The target is the late embryogenesis abundant protein LEA-14, from Corchorus.

Target sequence: MENGSVQNFNLTNNHLNATFDFVLKAENPNRRISVYYDYIESTLMYEDQTIAFNTIDPFYQPRRNVTRVESKLVAQNLSLSPATFKDMRIEKTSGEIEVDVHFKARIRFKNMNQTIPSQ

Starting minibinder sequence: MIDPDRLSDDDPFARPVLVLVDGVDDDPDSPNDLVLEPESRFKVRALDDPDAFDYRVVEDPDGQVRLEVVPRDGRPLDPTFEVLLTLRARIIF

This is the structural model for those sequences.
């Protein structure tokens, strides 16, 4: 299971530094339908606290297309509560830190036969 | 090479598929990997008439999650969805 990368992870003085990289694959196998992605929001959470966030700019995906979308989430000197920092440090010492990742997107399907006023 | 006719039961919404896949890091020298749990959650909310479509979340054997949307009346529509993919992950040290 290879689902992402983490670089420069550092917990010091109640602050977190880390870079998280994800590659999302958007497939549109439809012959007559294209897709607008209005946004893709990526959120990384620890114990219900947001620790990194990124928004991908809108894009258009043609019919029968595969698009790879990179999402880079950065925690840059993020201040953590003392309780959160302690919990995260304990988990790191145990060898694993558990986090939640959310990808939220709004997508619009466009039927090519019903486009108005465009061609 | 994908044959256009192999993708459809009949246009235009035969098999609309959105796939949000996890990132892949095949660098063997990376010491800090994210490991996704197999019980990922995928939620979909139709922003238009929710009764105009059948939709389902399909998980492939290799862990990819897809949204399938099929119009109920067979008529062409331009639906809008809000999609939320929630993954549990572990940072390994």
């Amino acid at each position: 299971m290879e689902n992402g990368s983490v670089q420069n992870f550092n917990l010091t003085n109640n602050h977190l530094n880390a870079t998280f990289d994800f590659v999302l694959k958007a497939e549109n196998p439809n012959r007559r339908i294209s897709v607008y992605y209005d946004y893709i929001e990526s959120t990384l959470m620890y114990e219900d606290q947001t620790i990194a966030f990124n928004t991908i700019d809108p894009f258009y995906q043609p019919r029968r297309n595969v698009t790879r979308v990179e999402s880079k989430l950065v925690a840059q000197n993020l201040s953590l509560s003392p309780a959160t920092f302690k919990d995260m440090r304990i988990e790191k010492t145990s060898g694993e830190i558990e986090v939640d990742v959310h990808f939220k997107a709004r997508i619009r399907f466009k039927n090519m036969n019903q486009t108005i006023p465009s061609q | 090479m994908i044959d256009p006719d192999r993708l459809s039961d009949d246009d235009p919404f035969a098999r609309p598929v959105l796939v949000l896949v996890d990132g892949v890091d095949d660098d063997p020298d990376s010491p800090n990997d994210l490991v996704l749990e197999p019980e990922s959650r995928f939620k979909v909310r139709a922003l238009d008439d929710p009764d105009a479509f059948d939709y389902r979340v399909v998980e492939d054997p290799d862990g990819q999650v897809r949204l399938e949307v099929v119009p109920r009346d067979g008529r062409p529509l331009d639906p809008t969805f809000e999609v939320l993919l929630t993954l549990r992950a572990r940072i390994i040290f």

Every structure and every change in binding described here is a computer prediction, and none has been measured.

Our first mutant makes three replacements in the binder: Asp3 to Glu, Arg15 to Phe and Leu87 to Met. It comes out ahead of the starting design in the prediction. Arg15 only grazes the target's Pro29 and Asn30, whereas Phe15 settles against the target's Ile107 and Phe109. Position 3 makes no lasting contact, and Met87 keeps the leucine's backbone hydrogen bond to target Val101 and its contact with target Phe103. Covering a hydrophobic patch with the new ring is the likeliest explanation, though the replacements are not separated. All three carry forward as the current lead.

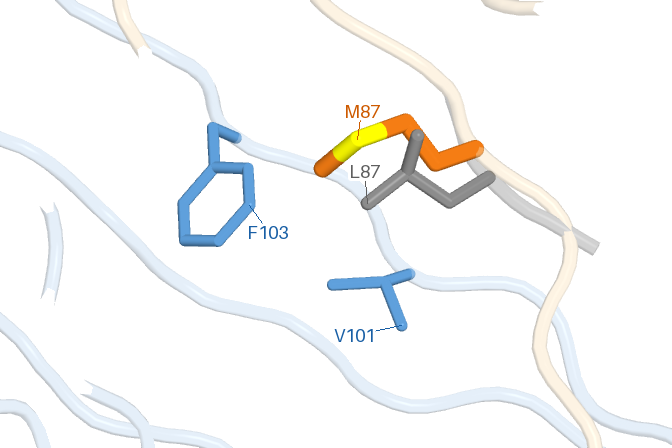
Binder Leu87 to Met beside target Val101 and Phe103, with the old side chain in gray, the new one in orange and target residues in blue. Dashes in these pictures mark polar contacts in a single prediction; the discussion ignores those that don't recur across predictions.

Next comes Asp26 to Pro, which the prediction puts level with the current lead. Neither side chain at this binder loop position holds a contact with the target, and the lead stays as it is.

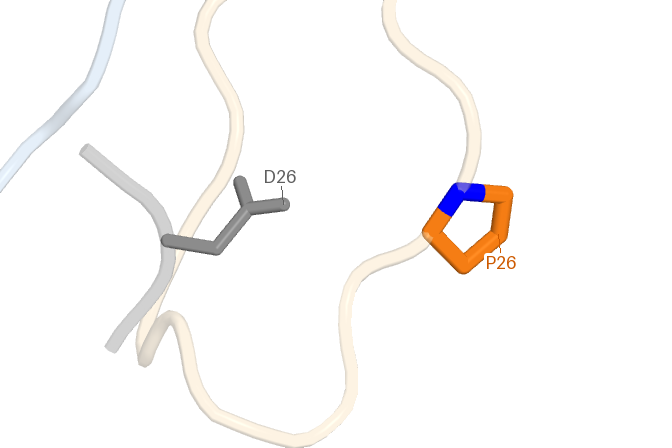
Binder Asp26 to Pro, with the old binder laid onto the new pose and no target residue near enough to draw.

Combining Ala14 to Leu, Asp27 to Ser and Pro79 to Ala also gives a predicted tie. Leu14 meets target Pro29 and Asn30 just as alanine does, and binder position 27 stays off the interface. Ala79 gives up the proline's packing and backbone hydrogen bond with target Phe109, while contacts appear elsewhere with target Glu2, Asn3 and Lys25. Gains and losses may cancel, and nothing is kept.

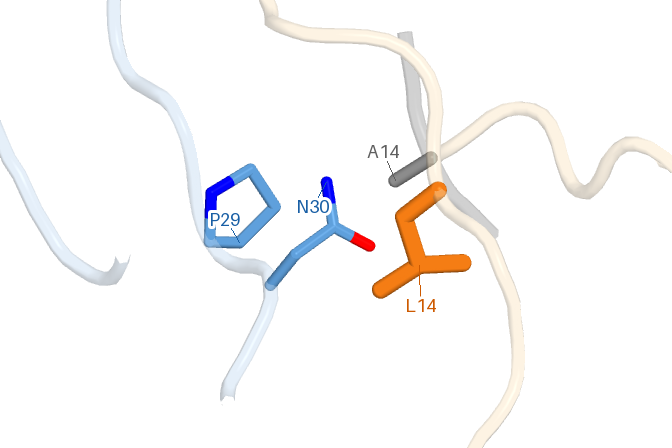
Binder Ala14 to Leu, with target Pro29 and Asn30.

Now take Leu18 to Arg, Leu36 to Phe and Ala89 to Trp, all in binder strands. This mutant comes out behind in the prediction. The tryptophan reaches a broad set of target residues, including Phe20, Phe22 and Val101, but the binder shifts position. Arg18 loses the leucine's contact with target Ala26, the neighboring binder Val17 loses its backbone pairing with target Glu27, and Phe36 finds no partner. Extra packing probably cannot pay for a disturbed strand pairing, whichever replacement disturbs it.

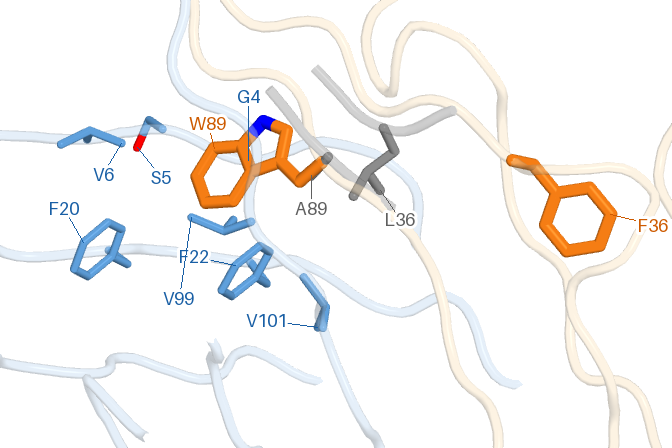
Binder Ala89 to Trp and Leu36 to Phe, with target residues including Val6, Phe20, Phe22, Val99 and Val101.

With Val24 to Gln, Pro31 to Ser and Thr86 to Ile, the prediction comes out ahead. Gln24, like the valine, stays clear of the target, and Ile86 lies against target His102 as threonine does. Ser31 only brushes target Val6 and Gln7, but next door, binder Ser30 gains a backbone hydrogen bond with target Asn8. Proline restricts the backbone, so removing it may let this strand pair further along. We cannot divide the credit, and the whole mutant becomes the current lead.

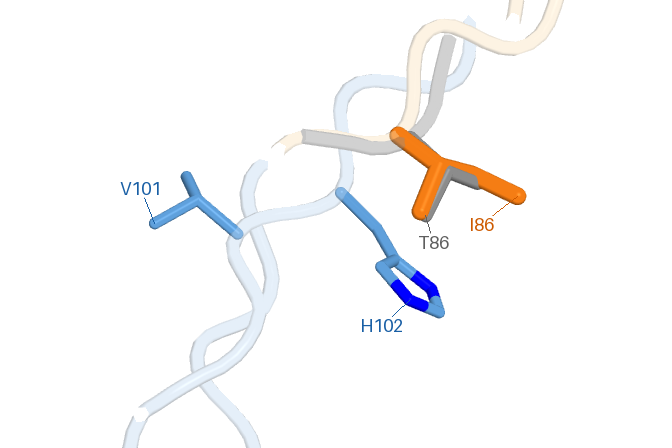
Binder Thr86 to Ile, with target Val101 and His102.

The next mutant carries Phe81 to Tyr, Leu84 to Phe and Phe93 to Gln, and it comes out far behind in the prediction. It cannot be placed reliably on the target, so we have only the old contacts to read. Phe81 rests on target Phe109, Leu84 on target Lys104, and Phe93 among target Phe9, Lys92, Gly95 and Ile97. Trading that well-surrounded ring for a polar amide is a reasonable suspect, although the other replacements may contribute.

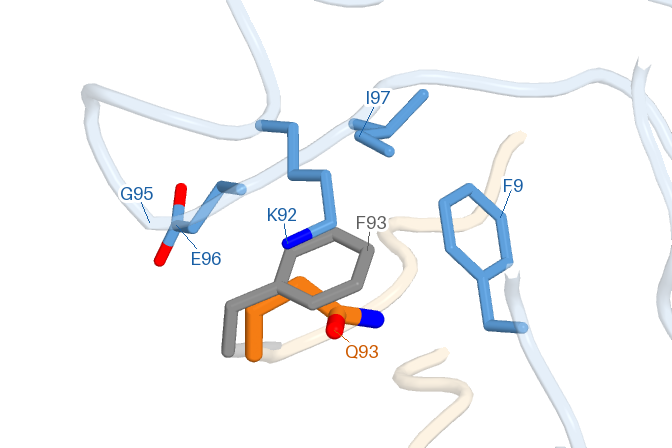
Binder Phe93 to Gln, with target Phe9, Lys92, Gly95, Glu96 and Ile97.

Pro79 to Met, on its own, falls behind the current lead in the prediction. The proline, just before the binder's long final strand, packs against target Phe109 and shares a backbone hydrogen bond with it. Methionine merely skims that stretch, and binder Asp78 loses its salt bridge to target Lys110. Alanine loses the same grip on Phe109, so proline's rigidity probably shapes this loop, with the earlier mutant perhaps compensating elsewhere.

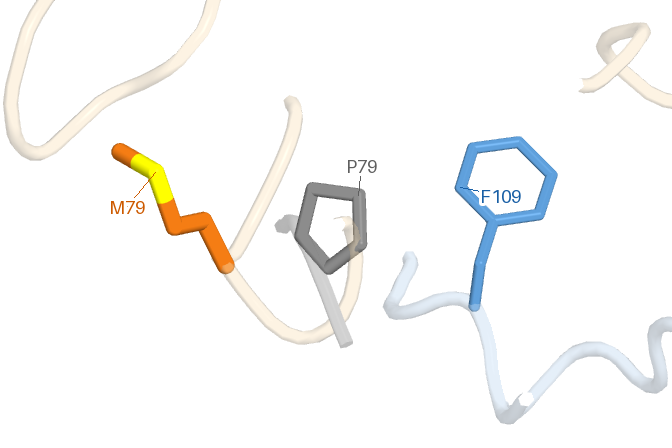
Binder Pro79 to Met, with target Phe109.

Two loop replacements follow, Asp22 to Glu and Ser30 to Arg, and the prediction places the pair behind. Asp22 hydrogen bonds to the backbone of target Asn3, and glutamate, one carbon longer, does not. Arg30 keeps the backbone bond to target Asn8. Packing against target Tyr37, Phe103 and Ile107 also thins. The local loss points toward position 22, but this pair does not isolate it.

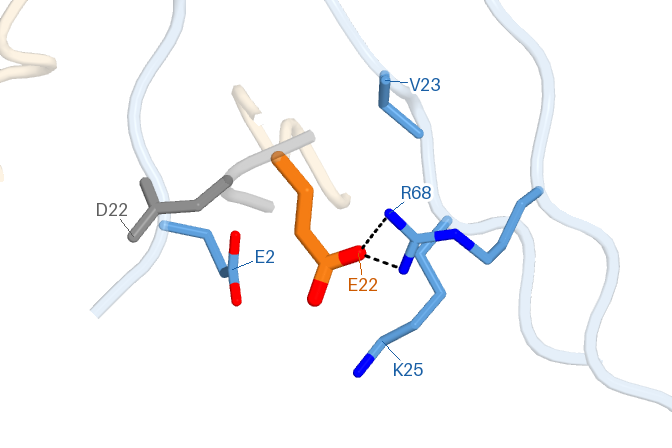
Binder Asp22 to Glu, with the old binder laid onto the new pose, near target Glu2, Val23, Lys25 and Arg68.

What about Asp26 to Pro together with Met87 to Leu? In the prediction it comes out even, and the lead is unchanged. Position 26 again has no partner. Leu87 keeps the backbone bond to target Val101 and the contact with target Phe103, so methionine's additional packing against Val101 seems to matter little.

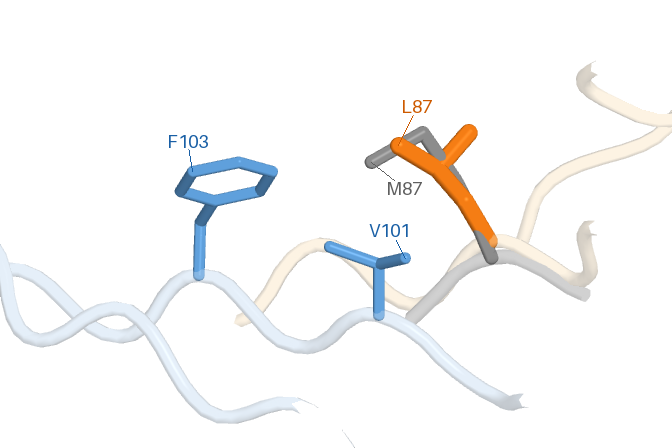
Binder Met87 to Leu, with target Val101 and Phe103.

Glu3 to Leu, Ser30 to Phe and Phe81 to Leu together come out behind in the prediction. Their own contacts do not explain why: position 3 remains free, Phe30 still pairs with target Asn8, and Leu81 still pairs with target Ile107 and touches target Phe109. Leucine may cover that ring less well, and binder Asp78 loses its salt bridge to target Lys110, but neither is established as the cause.

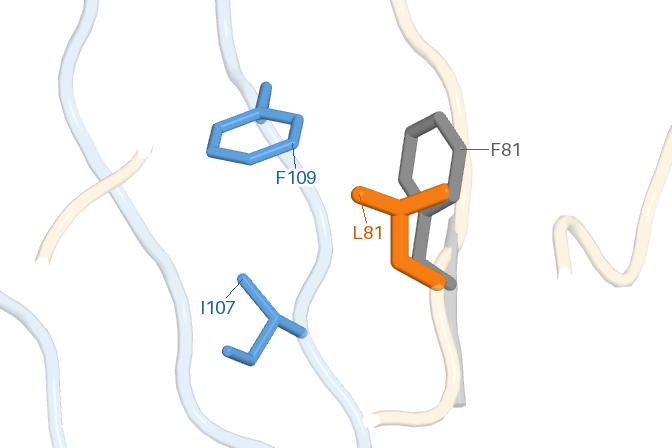
Binder Phe81 to Leu, with target Ile107 and Phe109.

Changing Met87 to Tyr leaves the prediction level, and it is not adopted. Tyrosine holds the backbone bond to target Val101 but loses the side-chain packing against both Val101 and its strand neighbor Phe103. This suggests that the binder's strand pairing matters more here than the exact side chain.

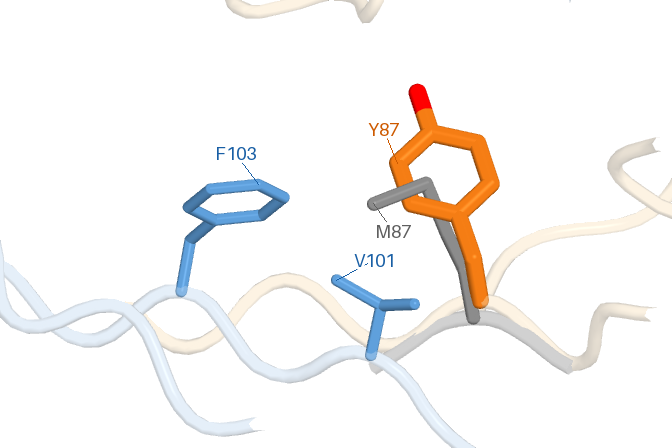
Binder Met87 to Tyr, with target Val101 and Phe103.

We turn to Leu7 to Phe, Glu82 to Arg and Arg88 to Lys, a mutant that lands far behind in the prediction. Glu82 forms a salt bridge with target Lys104, and arginine instead puts a positive charge beside that lysine. Arg88, with its broad charged tip, bridges to both Glu98 and Asp100 of the target, while lysine reaches only Asp100. In the binder's helix, position 7 moves from target Ile33 to Arg32. Poorer charge matching along the strand is a plausible cause, though no single replacement is tested.

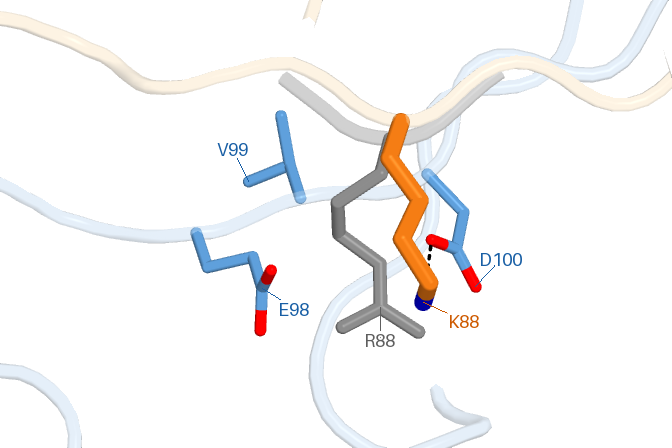
Binder Arg88 to Lys, with target Glu98, Val99 and Asp100.

For Asp5 to Ser, Phe13 to Leu and Phe93 to Tyr, the prediction comes out behind, and each position gives something up. Ser5 cannot keep the salt bridge to target Arg32. Leu13 no longer reaches target Ile33 and Phe109. Tyr93 retains most of the phenylalanine's contacts but loses target Ile97, perhaps because its hydroxyl suits that nonpolar spot poorly. Any of these losses could contribute.

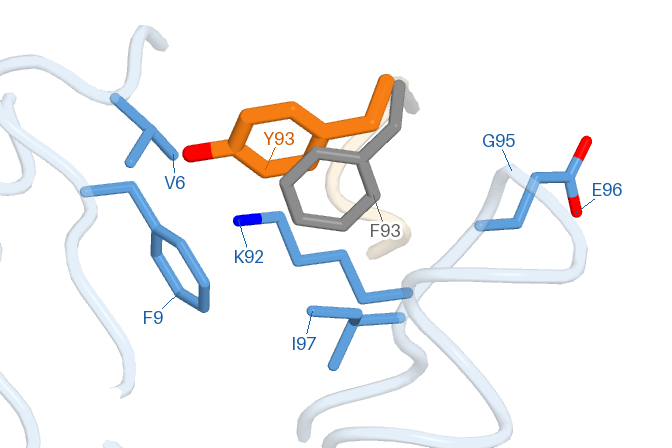
Binder Phe93 to Tyr, with target Val6, Phe9, Lys92, Gly95, Glu96 and Ile97.

The mutant with Pro4 to Ser, Leu34 to Ala and Arg90 to His ties with the current lead in the prediction and is set aside. Position 4 is off the interface. His90 trades a salt bridge with target Glu96 for a hydrogen bond, and also touches target Glu98. Ala34 loses a backbone bond to target Gly4 and all of the leucine's packing, including target Val6 and Phe22. The contacts do not explain why that costs so little.

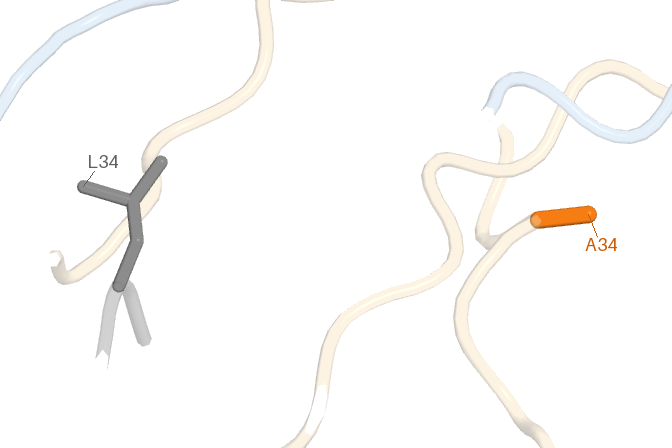
Binder Leu34 to Ala, with the old binder laid onto the new pose and no target residue close enough to draw.

Pro16 to Tyr with Leu36 to Val comes out level in the prediction too, so neither is taken up. Tyr16 keeps target Tyr37 and Phe109 and exchanges target Val35 for Ile107, while Val36 gains packing and a hydrogen bond with target Asn3. However, binder Phe13 and Phe15 both come off target Phe109. The new ring may simply displace its neighbors from a patch they already cover.

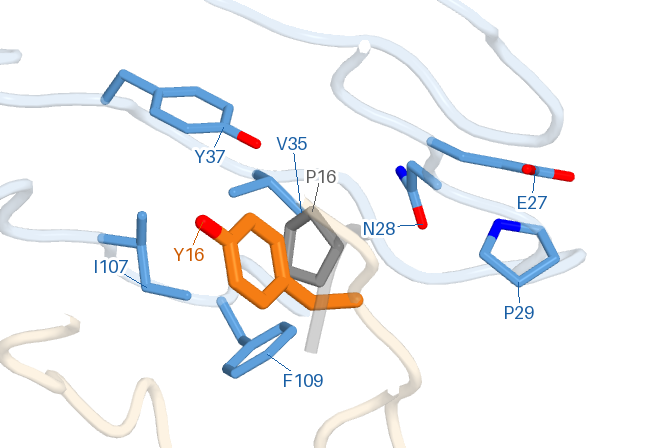
Binder Pro16 to Tyr, with target residues including Pro29, Val35, Tyr37, Ile107 and Phe109.

Next are Leu18 to Lys and Leu85 to Ile, which put the design behind in the prediction. Lys18 loses target Ala26, and binder Val17 and Val19 lose their backbone bonds with target Glu27 and Lys25. Ile85 still pairs with the backbone of target Phe103 but stops packing against it. As with arginine, a positive charge at position 18 accompanies a loosened strand, which suggests that leucine helps hold it, although neither charged residue is tried alone.

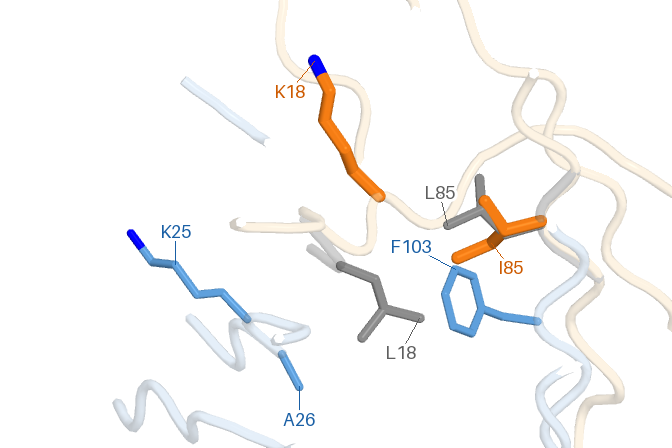
Binder Leu85 to Ile and Leu18 to Lys, with target Lys25, Ala26 and Phe103.

Now Leu36 to Val is paired with Met87 to Leu, and this mutant comes out ahead in the prediction. Valine, a good strand former, rests against target Glu2, which Leu36 hardly reaches. Leu87 keeps its backbone bond to target Val101 and its contact with target Phe103, and binder Leu84 picks up target His102. Both replacements have appeared in tied mutants, so the gain may depend on the combination; these modest contact changes do not settle it. Both enter the current lead.

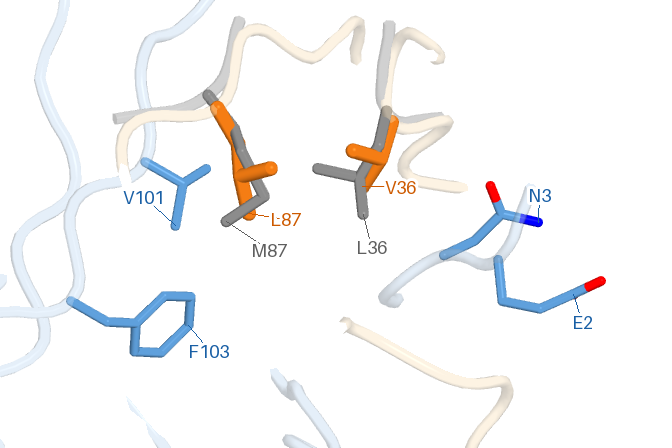
Binder Met87 to Leu and Leu36 to Val, with target Glu2, Asn3, Val101 and Phe103.

Ala89 to Gly, alone, moves ahead in the prediction and becomes the current lead. The backbone bond to target Val99 survives, and binder Leu34 now packs against that valine. Further off, binder Phe13 and Arg75 gain contacts with target Asn111, although binder Val36 and Pro16 come off target Glu2 and Phe109, respectively. Removing the methyl group may let the chains settle closer, which would also fit the shifted pose of the mutant with tryptophan here.

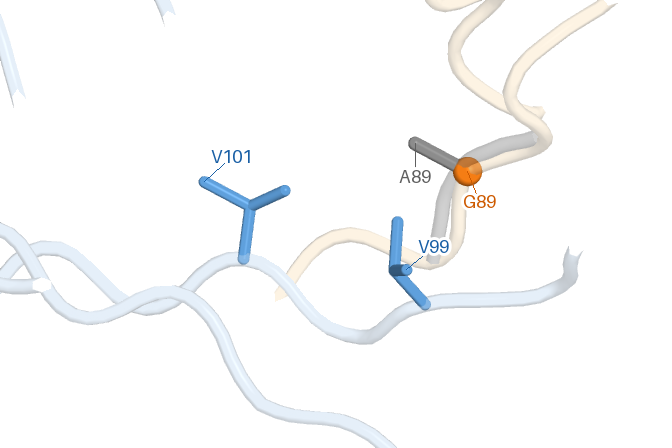
Binder Ala89 to Gly, with target Val99 and Val101.

Asp22 to Glu, this time by itself, comes out far behind in the prediction. The hydrogen bond to the backbone of target Asn3 disappears again. Glu22 gains a hydrogen bond with target Arg68, but its negative charge now sits near target Glu2, and binder Arg75 and Leu77 let go of target Asn111. The charge is the same as aspartate's, so reach is the likely problem, consistent with both mutants that carry this replacement.

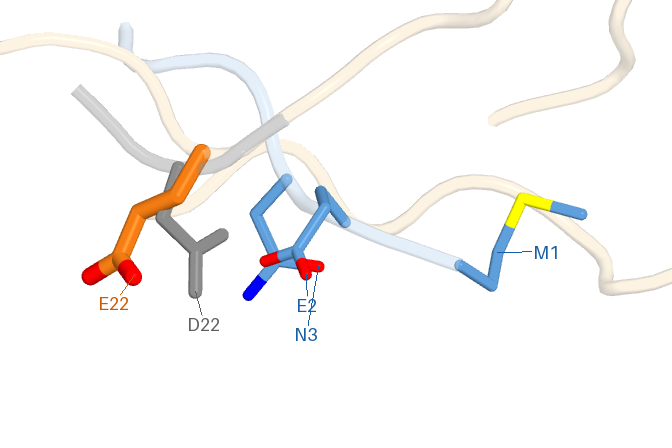
Binder Asp22 to Glu, with target Met1, Glu2 and Asn3.

The best design overall is therefore the lead that gains Gly89, and it comes out far ahead of the start in the prediction, with a confidently modelled interface. It carries Asp3 to Glu, Arg15 to Phe, Val24 to Gln, Pro31 to Ser, Leu36 to Val, Thr86 to Ile and Ala89 to Gly, with position 87 back at leucine.

Final sequence: MIEPDRLSDDDPFAFPVLVLVDGQDDDPDSSNDLVVEPESRFKVRALDDPDAFDYRVVEDPDGQVRLEVVPRDGRPLDPTFEVLLILRGRIIF

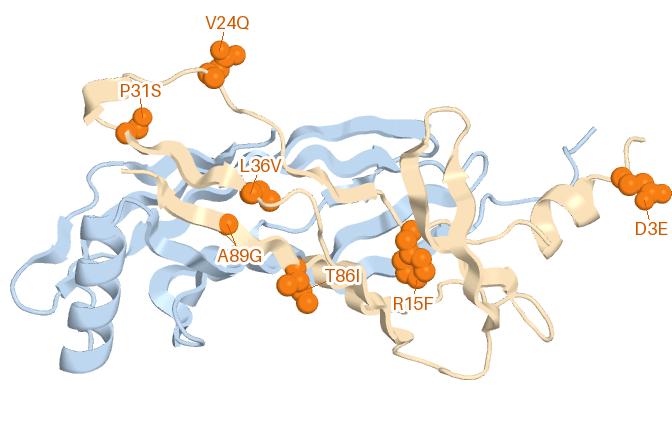
The whole final complex, with the target in pale blue, the binder in pale orange and side chains that differ from the start as orange spheres.

So what does this target want? The predictions favor a binder that pairs backbone to backbone with its strands. Binder residues 79 to 93 run alongside target Phe109 back to Gly95, binder residues 17 to 21 alongside target Glu27 back to Val23, and binder Asn32 and Leu34 alongside target Val6 and Gly4.

On that framework, they favor hydrophobic cover: binder Phe13, Phe15, Pro79 and Phe81 around target Phe109, binder leucines 20, 85 and 87 on target Phe103, binder Leu18 on target Ala26, and binder Phe93 by target Phe9 and Ile97. They also favor matched charges, with binder Glu82 near target Lys104 and binder Arg88 facing target Glu98 and Asp100. Most of these preferences are inferred from contacts and combined replacements. The cleanest evidence supports a short aspartate at binder position 22, proline at 79 and glycine at 89, while positions 26 and 87 are tolerant.

The predictions argue against lengthening binder Asp22 and, less directly, against bulk at 89, positive charge at 18 or 82, smaller side chains at 13 or 81, and added polarity at 93.